The target is the chemotaxis protein CheW from Cytophagales.

Target sequence: MKVDEIKELHSFLSFRLDKEVFAVNVSKVIEILEVPHITKIPKSPAYMRGVVNLRGTVLPVIDARLKLGLQKVADTISTCIIVFNIQLEQETLMVGALVDAVQEVFEMDEAELKPAPSIGGKYKTEFIRGMARKEEDFVMVLEVDKIFATEEIINLQTEIEAVKA

Starting minibinder: RRRREREEAEAEREYREEYADGRTPPRFFPREVLEEYLARGGSREEAAAFLVRRLAVFVRLFDALKRERQ

All structures and effects on binding here are computed predictions, not measurements.

## Trial 1: R67V

Binder R67, in helix 3, rests against target I77. Logged R67V: predicted affinity worsens, and the starting design remains the baseline. Valine still reaches I77, so the contacts do not explain the loss.

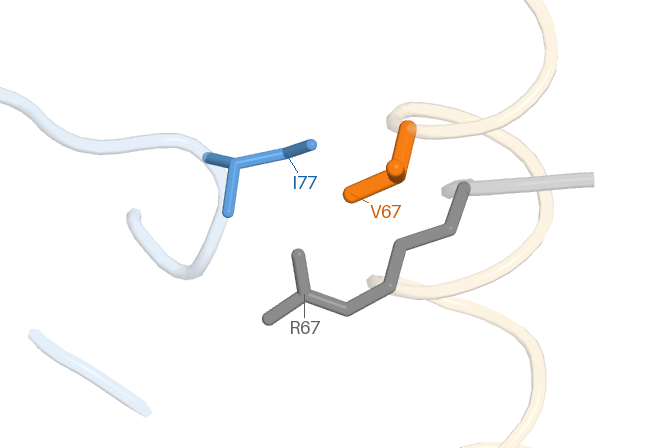
R67V beside target I77, with the old side chain gray, the new one orange and target residues blue. Only one of the repeated predictions is pictured each time, with dashes for its possible hydrogen bonds; the discussion ignores those that don't recur across predictions.

## Trial 2: F62W

Binder F62, in helix 3, lies across target I32, L33, E34 and C80. F62W is evaluated for predicted binding, and the call is neutral, so phenylalanine stays. Tryptophan gives up I32 but reaches target V102 and hydrogen-bonds to the backbone of I77 and S78. This patch seems to accept either aromatic side chain.

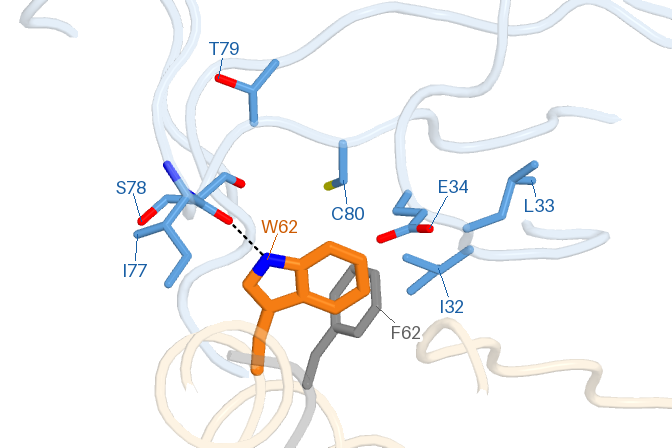
F62W with target I32, L33, E34, I77, S78 and C80.

## Trial 3: Y19E

Binder Y19, in helix 1, only grazes target E34. Introduced into this binder, Y19E is a large setback for predicted binding and is dropped. The binder can no longer be placed reliably on the target. Repulsion from E34 is one possible cause, and another is that the tyrosine supports the binder's own fold.

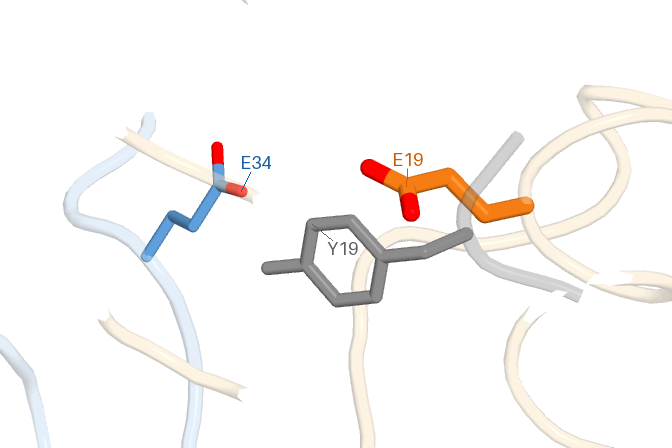
Y19E near target E34.

## Trial 4: D63N

Binder D63, in helix 3, touches and hydrogen-bonds to target S78. For the D63N variant, the predicted strength of binding grows, and it becomes the baseline. Asparagine keeps the same interactions with S78. Elsewhere, binder F28 moves its backbone hydrogen bond from target I30 to I32, and binder P30 meets target I30. The gain may come from this adjustment or from a better fit of the amide beside S78.

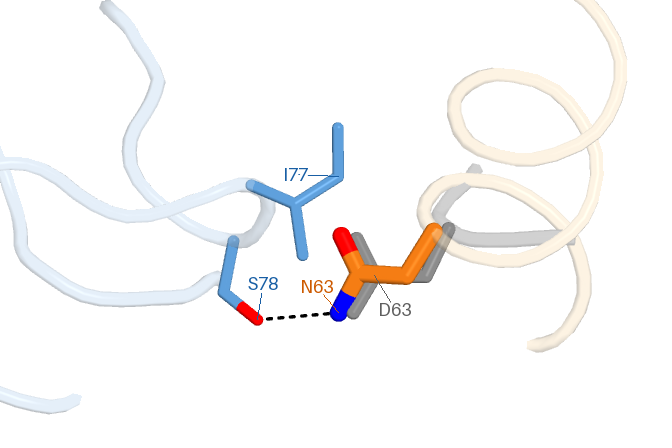
D63N beside target I77 and S78.

## Trial 5: F29D, P30R, A48L

Binder loop residue F29 contacts target I30 and E31. In helix 2, P30 touches target V3 and I30, and in helix 3, A48 touches target I6. With F29D, P30R and A48L together, the computed binding call is improved relative to the baseline, and all three carry forward.

D29 forms a salt bridge with target R55, though it sits near the like-charged E31. R30 pairs with target E8 and hydrogen-bonds to the backbone of V26, while its own backbone bonds to that of target I30. L48 lies against target D4, E5 and E8. Added polar pairing and wider coverage may both help, but no single swap can be credited.

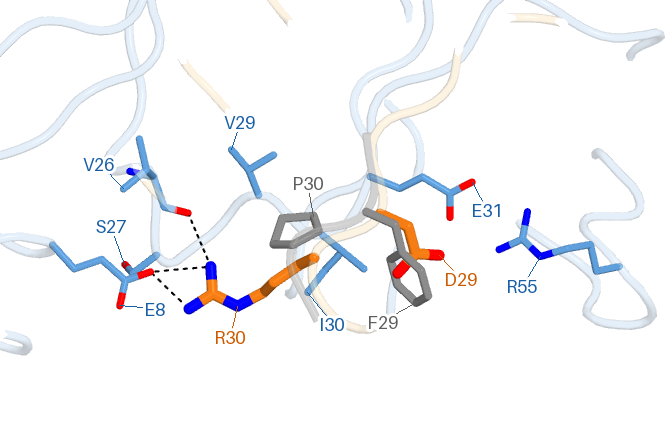
P30R and F29D with target E8, V26, I30, E31 and R55.

## Trial 6: A49V, V59F, F62N

Along binder helix 3, A49 brushes target K7, V59 nestles against target L13 and V102 to E104, and F62 covers target I32 to E34, C80 and V102. Logged A49V, V59F and F62N: predicted affinity worsens sharply, and the baseline stands.

The binder docks differently. F59 takes over much of the patch F62 held, N62 hydrogen-bonds to target E34, and V49 meets target S11. Moving the aromatic ring along the helix may pull the interface out of register.

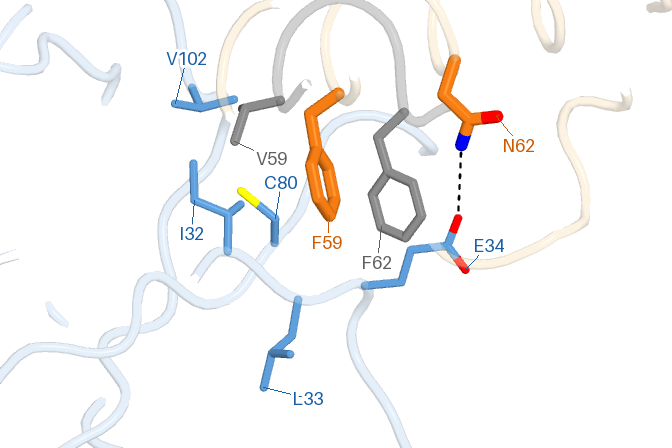
V59F and F62N with target I32, E34, C80 and V102, with the old binder laid onto the new pose.

## Trial 7: E45D

Binder E45, in helix 3, has only marginal contact with target D4. E45D is evaluated for its modelled effect on binding, and the call is neutral, so it is not kept. The shorter aspartate makes no lasting target contact, which suggests there is little to lose here.

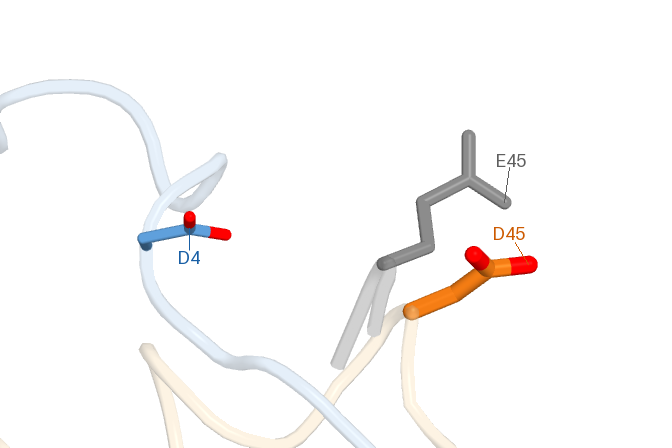
E45D near target D4.

## Trial 8: R27W, F28R, A49H

In the binder loop, R27 forms a salt bridge with target E31, and F28 bonds backbone to backbone with target I32. Binder A49 skims target K7. Introduced together, R27W, F28R and A49H are a large setback for predicted binding and are discarded.

The pose shifts. W27 lies against target E31 and R55, R28 finds no steady partner, and H49 touches target L9. Losing the loop's salt bridge and backbone bond is a plausible cause, though the swaps cannot be separated.

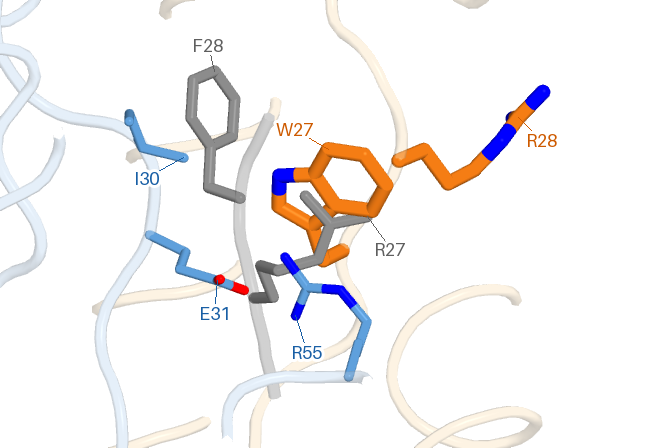
R27W and F28R with target I30, E31 and R55, with the old binder laid onto the new pose.

## Trial 9: R44V, E46D, F62M

In binder helix 3, R44 grazes target D4, E46 has no stable target contact, and F62 covers the patch around target I32 and C80. For the R44V, E46D and F62M variant, the predicted strength of binding shrinks, and the baseline holds.

Neither V44 nor D46 engages the target, and M62 retains only I32. A flexible methionine covering less surface than the ring is the likeliest reason, although the other swaps may contribute.

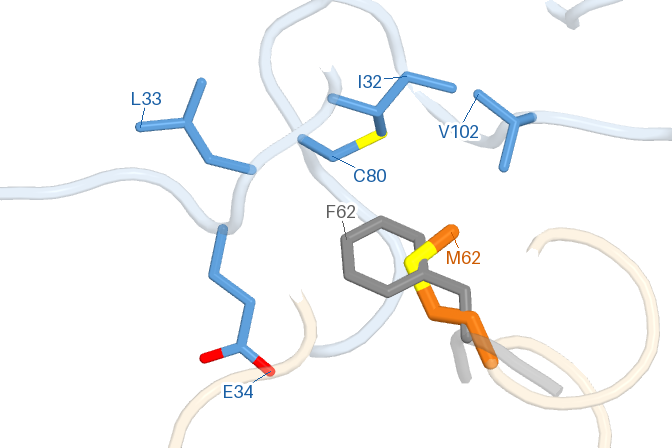
F62M with target I32, L33, E34, C80 and V102.

## Trial 10: R69F

Binder R69, at the end of helix 3, forms a salt bridge with target E34. For R69F, the computed binding call is weakened relative to the baseline, so arginine stays. Phenylalanine makes no steady contact, and binder N63 loses its hydrogen bond to target S78. The ring probably has nothing to offer in place of the charge pair.

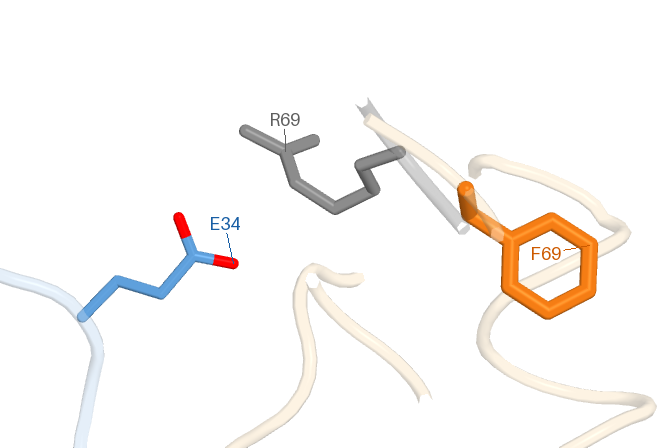
R69F near target E34.

## Trial 11: D29L, L48H, K66D

Binder D29 pairs with target R55, and L48 touches target D4, E5 and E8. In helix 3, K66 lies along target E34 and I77 and hydrogen-bonds to the backbone of I77, S78 and T79. Logged D29L, L48H and K66D: predicted affinity worsens greatly, and none is kept.

L29 touches target E31 without a salt bridge, H48 moves to target L9, and D66 hardly reaches I77 and S78. Aspartate cannot donate hydrogen bonds to backbone carbonyls as lysine can, which may account for part of the combined loss.

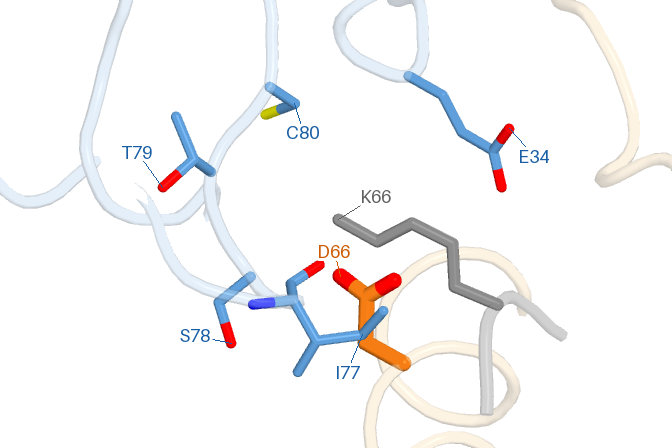
K66D with target E34, I77, S78 and T79.

## Trial 12: R30V

Binder R30 pairs with target E8 and bonds to the backbone of target V26 and I30. R30V is evaluated for predicted binding, and the call is neutral, leaving the baseline unchanged. Valine loses E8 and V26 but keeps the contact and backbone bond with I30, while binder R31 gains a salt bridge with target E31. The E8 pairing appears dispensable, or else compensated.

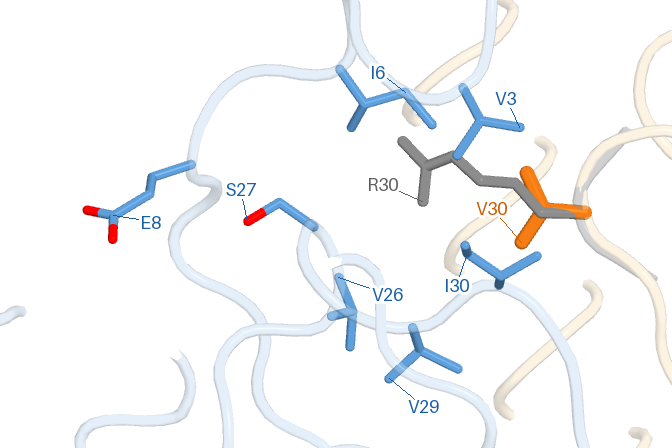
R30V with target E8, V26 and I30.

## Trial 13: R30S

The swap again replaces binder R30, the partner of target E8, V26 and I30. Introduced into this binder, R30S is a neutral change for predicted binding and is not adopted. Serine hydrogen-bonds to the backbone of target V29 and I30, and the main-chain pairing with I30 survives. Arginine, valine and serine share that pairing, so it may matter more than the side chain.

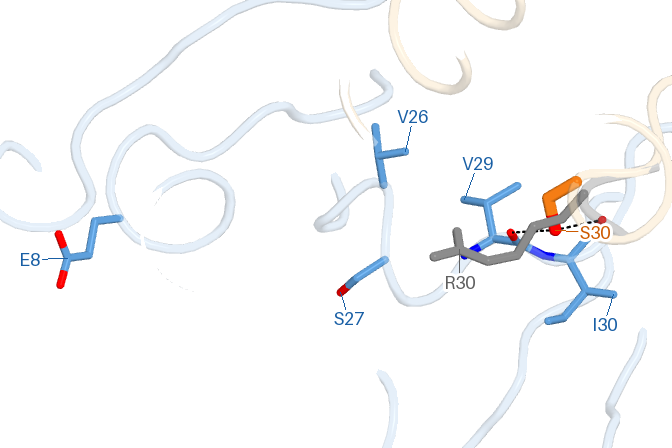
R30S with target E8, V26, V29 and I30.

## Trial 14: D29E

Binder D29 bridges to target R55 while sitting close to target E31. For the D29E variant, the predicted strength of binding persists, and aspartate stays. Glutamate now touches the like-charged E31 and no longer pairs with R55, which suggests that this salt bridge is not essential.

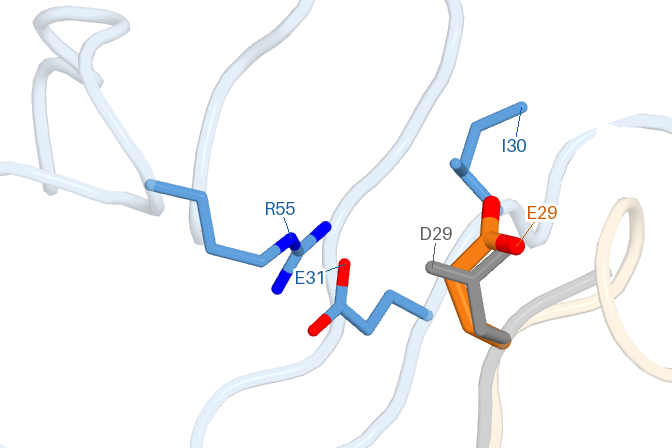
D29E with target I30, E31 and R55.

## Trial 15: R27V

Binder R27 lies against target E31 and forms a salt bridge with it, despite the positive target R55 nearby. For R27V, the computed binding call is weakened relative to the baseline, and the swap is dropped. Valine touches target E31 and L33 but cannot pair charges. The salt bridge seems worth more than the added nonpolar contact, though binder N63 also loses its bond to target S78.

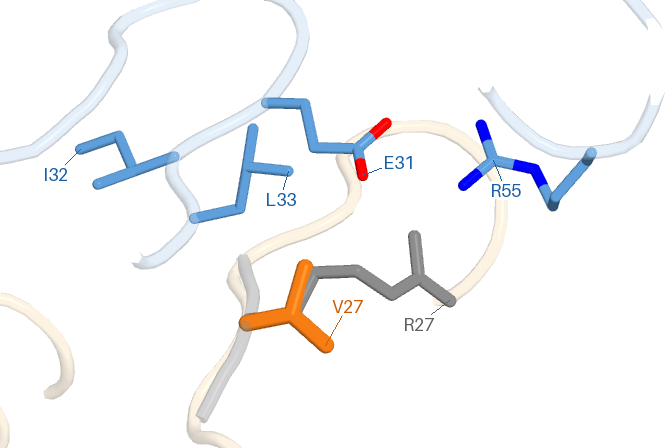
R27V with target E31, L33 and R55.

## Trial 16: N63E

Binder N63 touches and hydrogen-bonds to target S78. Logged N63E: predicted affinity is maintained, and asparagine stays. Glutamate keeps those interactions, while binder K66 loses its bond to the backbone of target T79. Since an acid is tolerated here, charge removal alone is unlikely to explain the earlier gain from D63N.

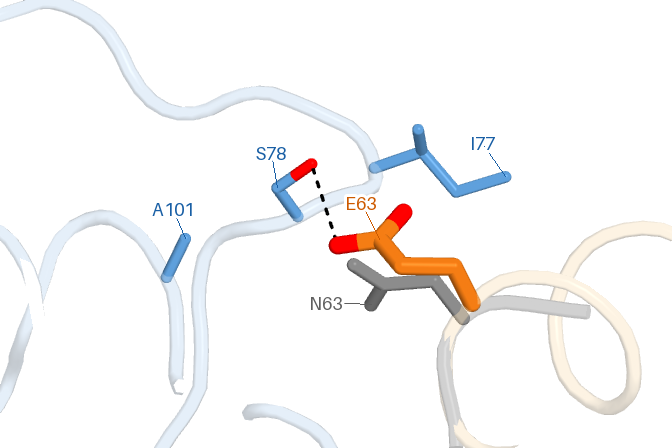
N63E with target I77, S78 and A101.

## Trial 17: F62I

Binder F62 spans target I32, L33, E34, C80 and V102. F62I is evaluated for predicted binding, and the call is unfavorable, so the ring stays. Isoleucine manages only a glancing contact with V102. Together with the tryptophan and methionine variants, this suggests that the patch needs a broad aromatic face as well as hydrophobicity.

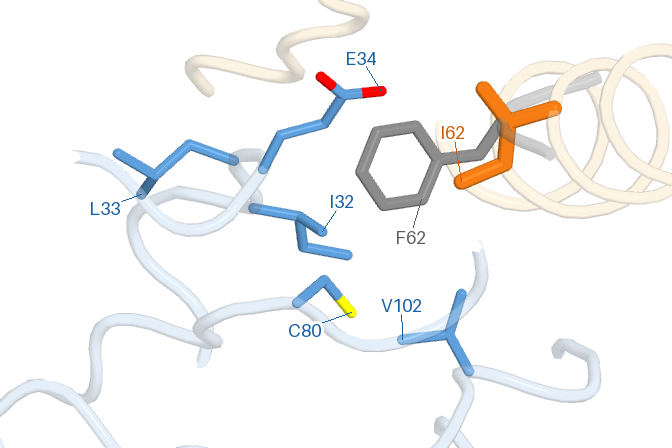
F62I with target I32, L33, E34, C80 and V102.

## Trial 18: F28T, R30L, R69Q

Binder F28 bonds to the backbone of target I32, R30 engages target E8, V26 and I30, and R69 pairs with target E34. Introduced together, F28T, R30L and R69Q are a large setback for predicted binding and are not carried forward.

The binder shifts on the target. T28 only brushes target I30 and E31, L30 keeps the backbone bond to I30 and touches target V29, and Q69 trades the salt bridge for contact with target I77. Position 30 tolerates other swaps, so the changes at 28 and 69 are the likelier causes.

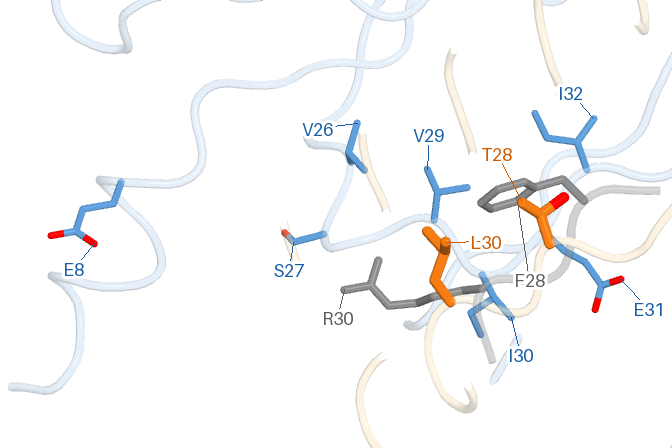
R30L and F28T with target E8, V26, V29, I30, E31 and I32.

## Final design

The best design is the baseline set in trial 5, carrying F29D, P30R, A48L and D63N. It is predicted to bind far better than the starting design, and its interface is modelled with confidence.

Final sequence: RRRREREEAEAEREYREEYADGRTPPRFDRREVLEEYLARGGSREEALAFLVRRLAVFVRLFNALKRERQ

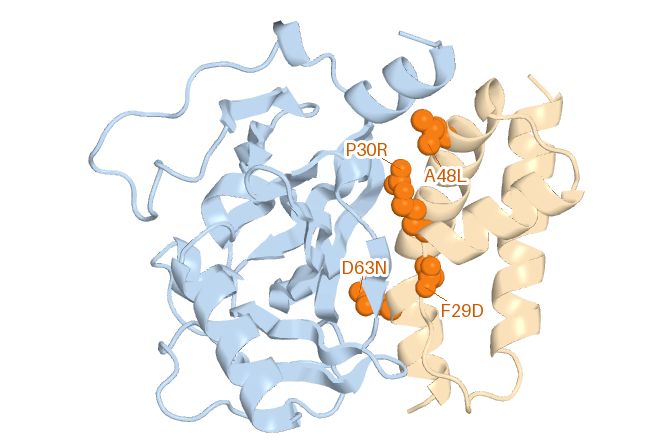
The whole final complex, with the target pale blue, the binder pale orange and side chains that differ from the start as orange spheres.

## What this target wants

The predictions favor a nonpolar face on binder helix 3, with a large aromatic residue at 62 over target L33, E34, C80 and V102. Binder V52, L55, A56, F58 and V59 complete that face, though none is tested alone. Further along the helix, they favor asparagine or glutamate over aspartate at 63 beside target S78, arginine over valine at 67 beside target I77, and arginine at 69 for target E34. Lysine at 66 appears to suit the target backbone from I77 to T79, on the evidence of a combined swap.

Around the binder loop, the predictions favor arginine at 27 for target E31, and backbone pairing from binder positions 28 and 30 to target I32 and I30. The side chain at 30 can vary, and 29 and 45 accept either acid.

They disfavor removing the ring at 62, replacing binder R27 or R69 with nonpolar residues, and putting glutamate in place of Y19. Replacing binder F28 or enlarging V59 also looks risky, though those losses come only alongside other swaps.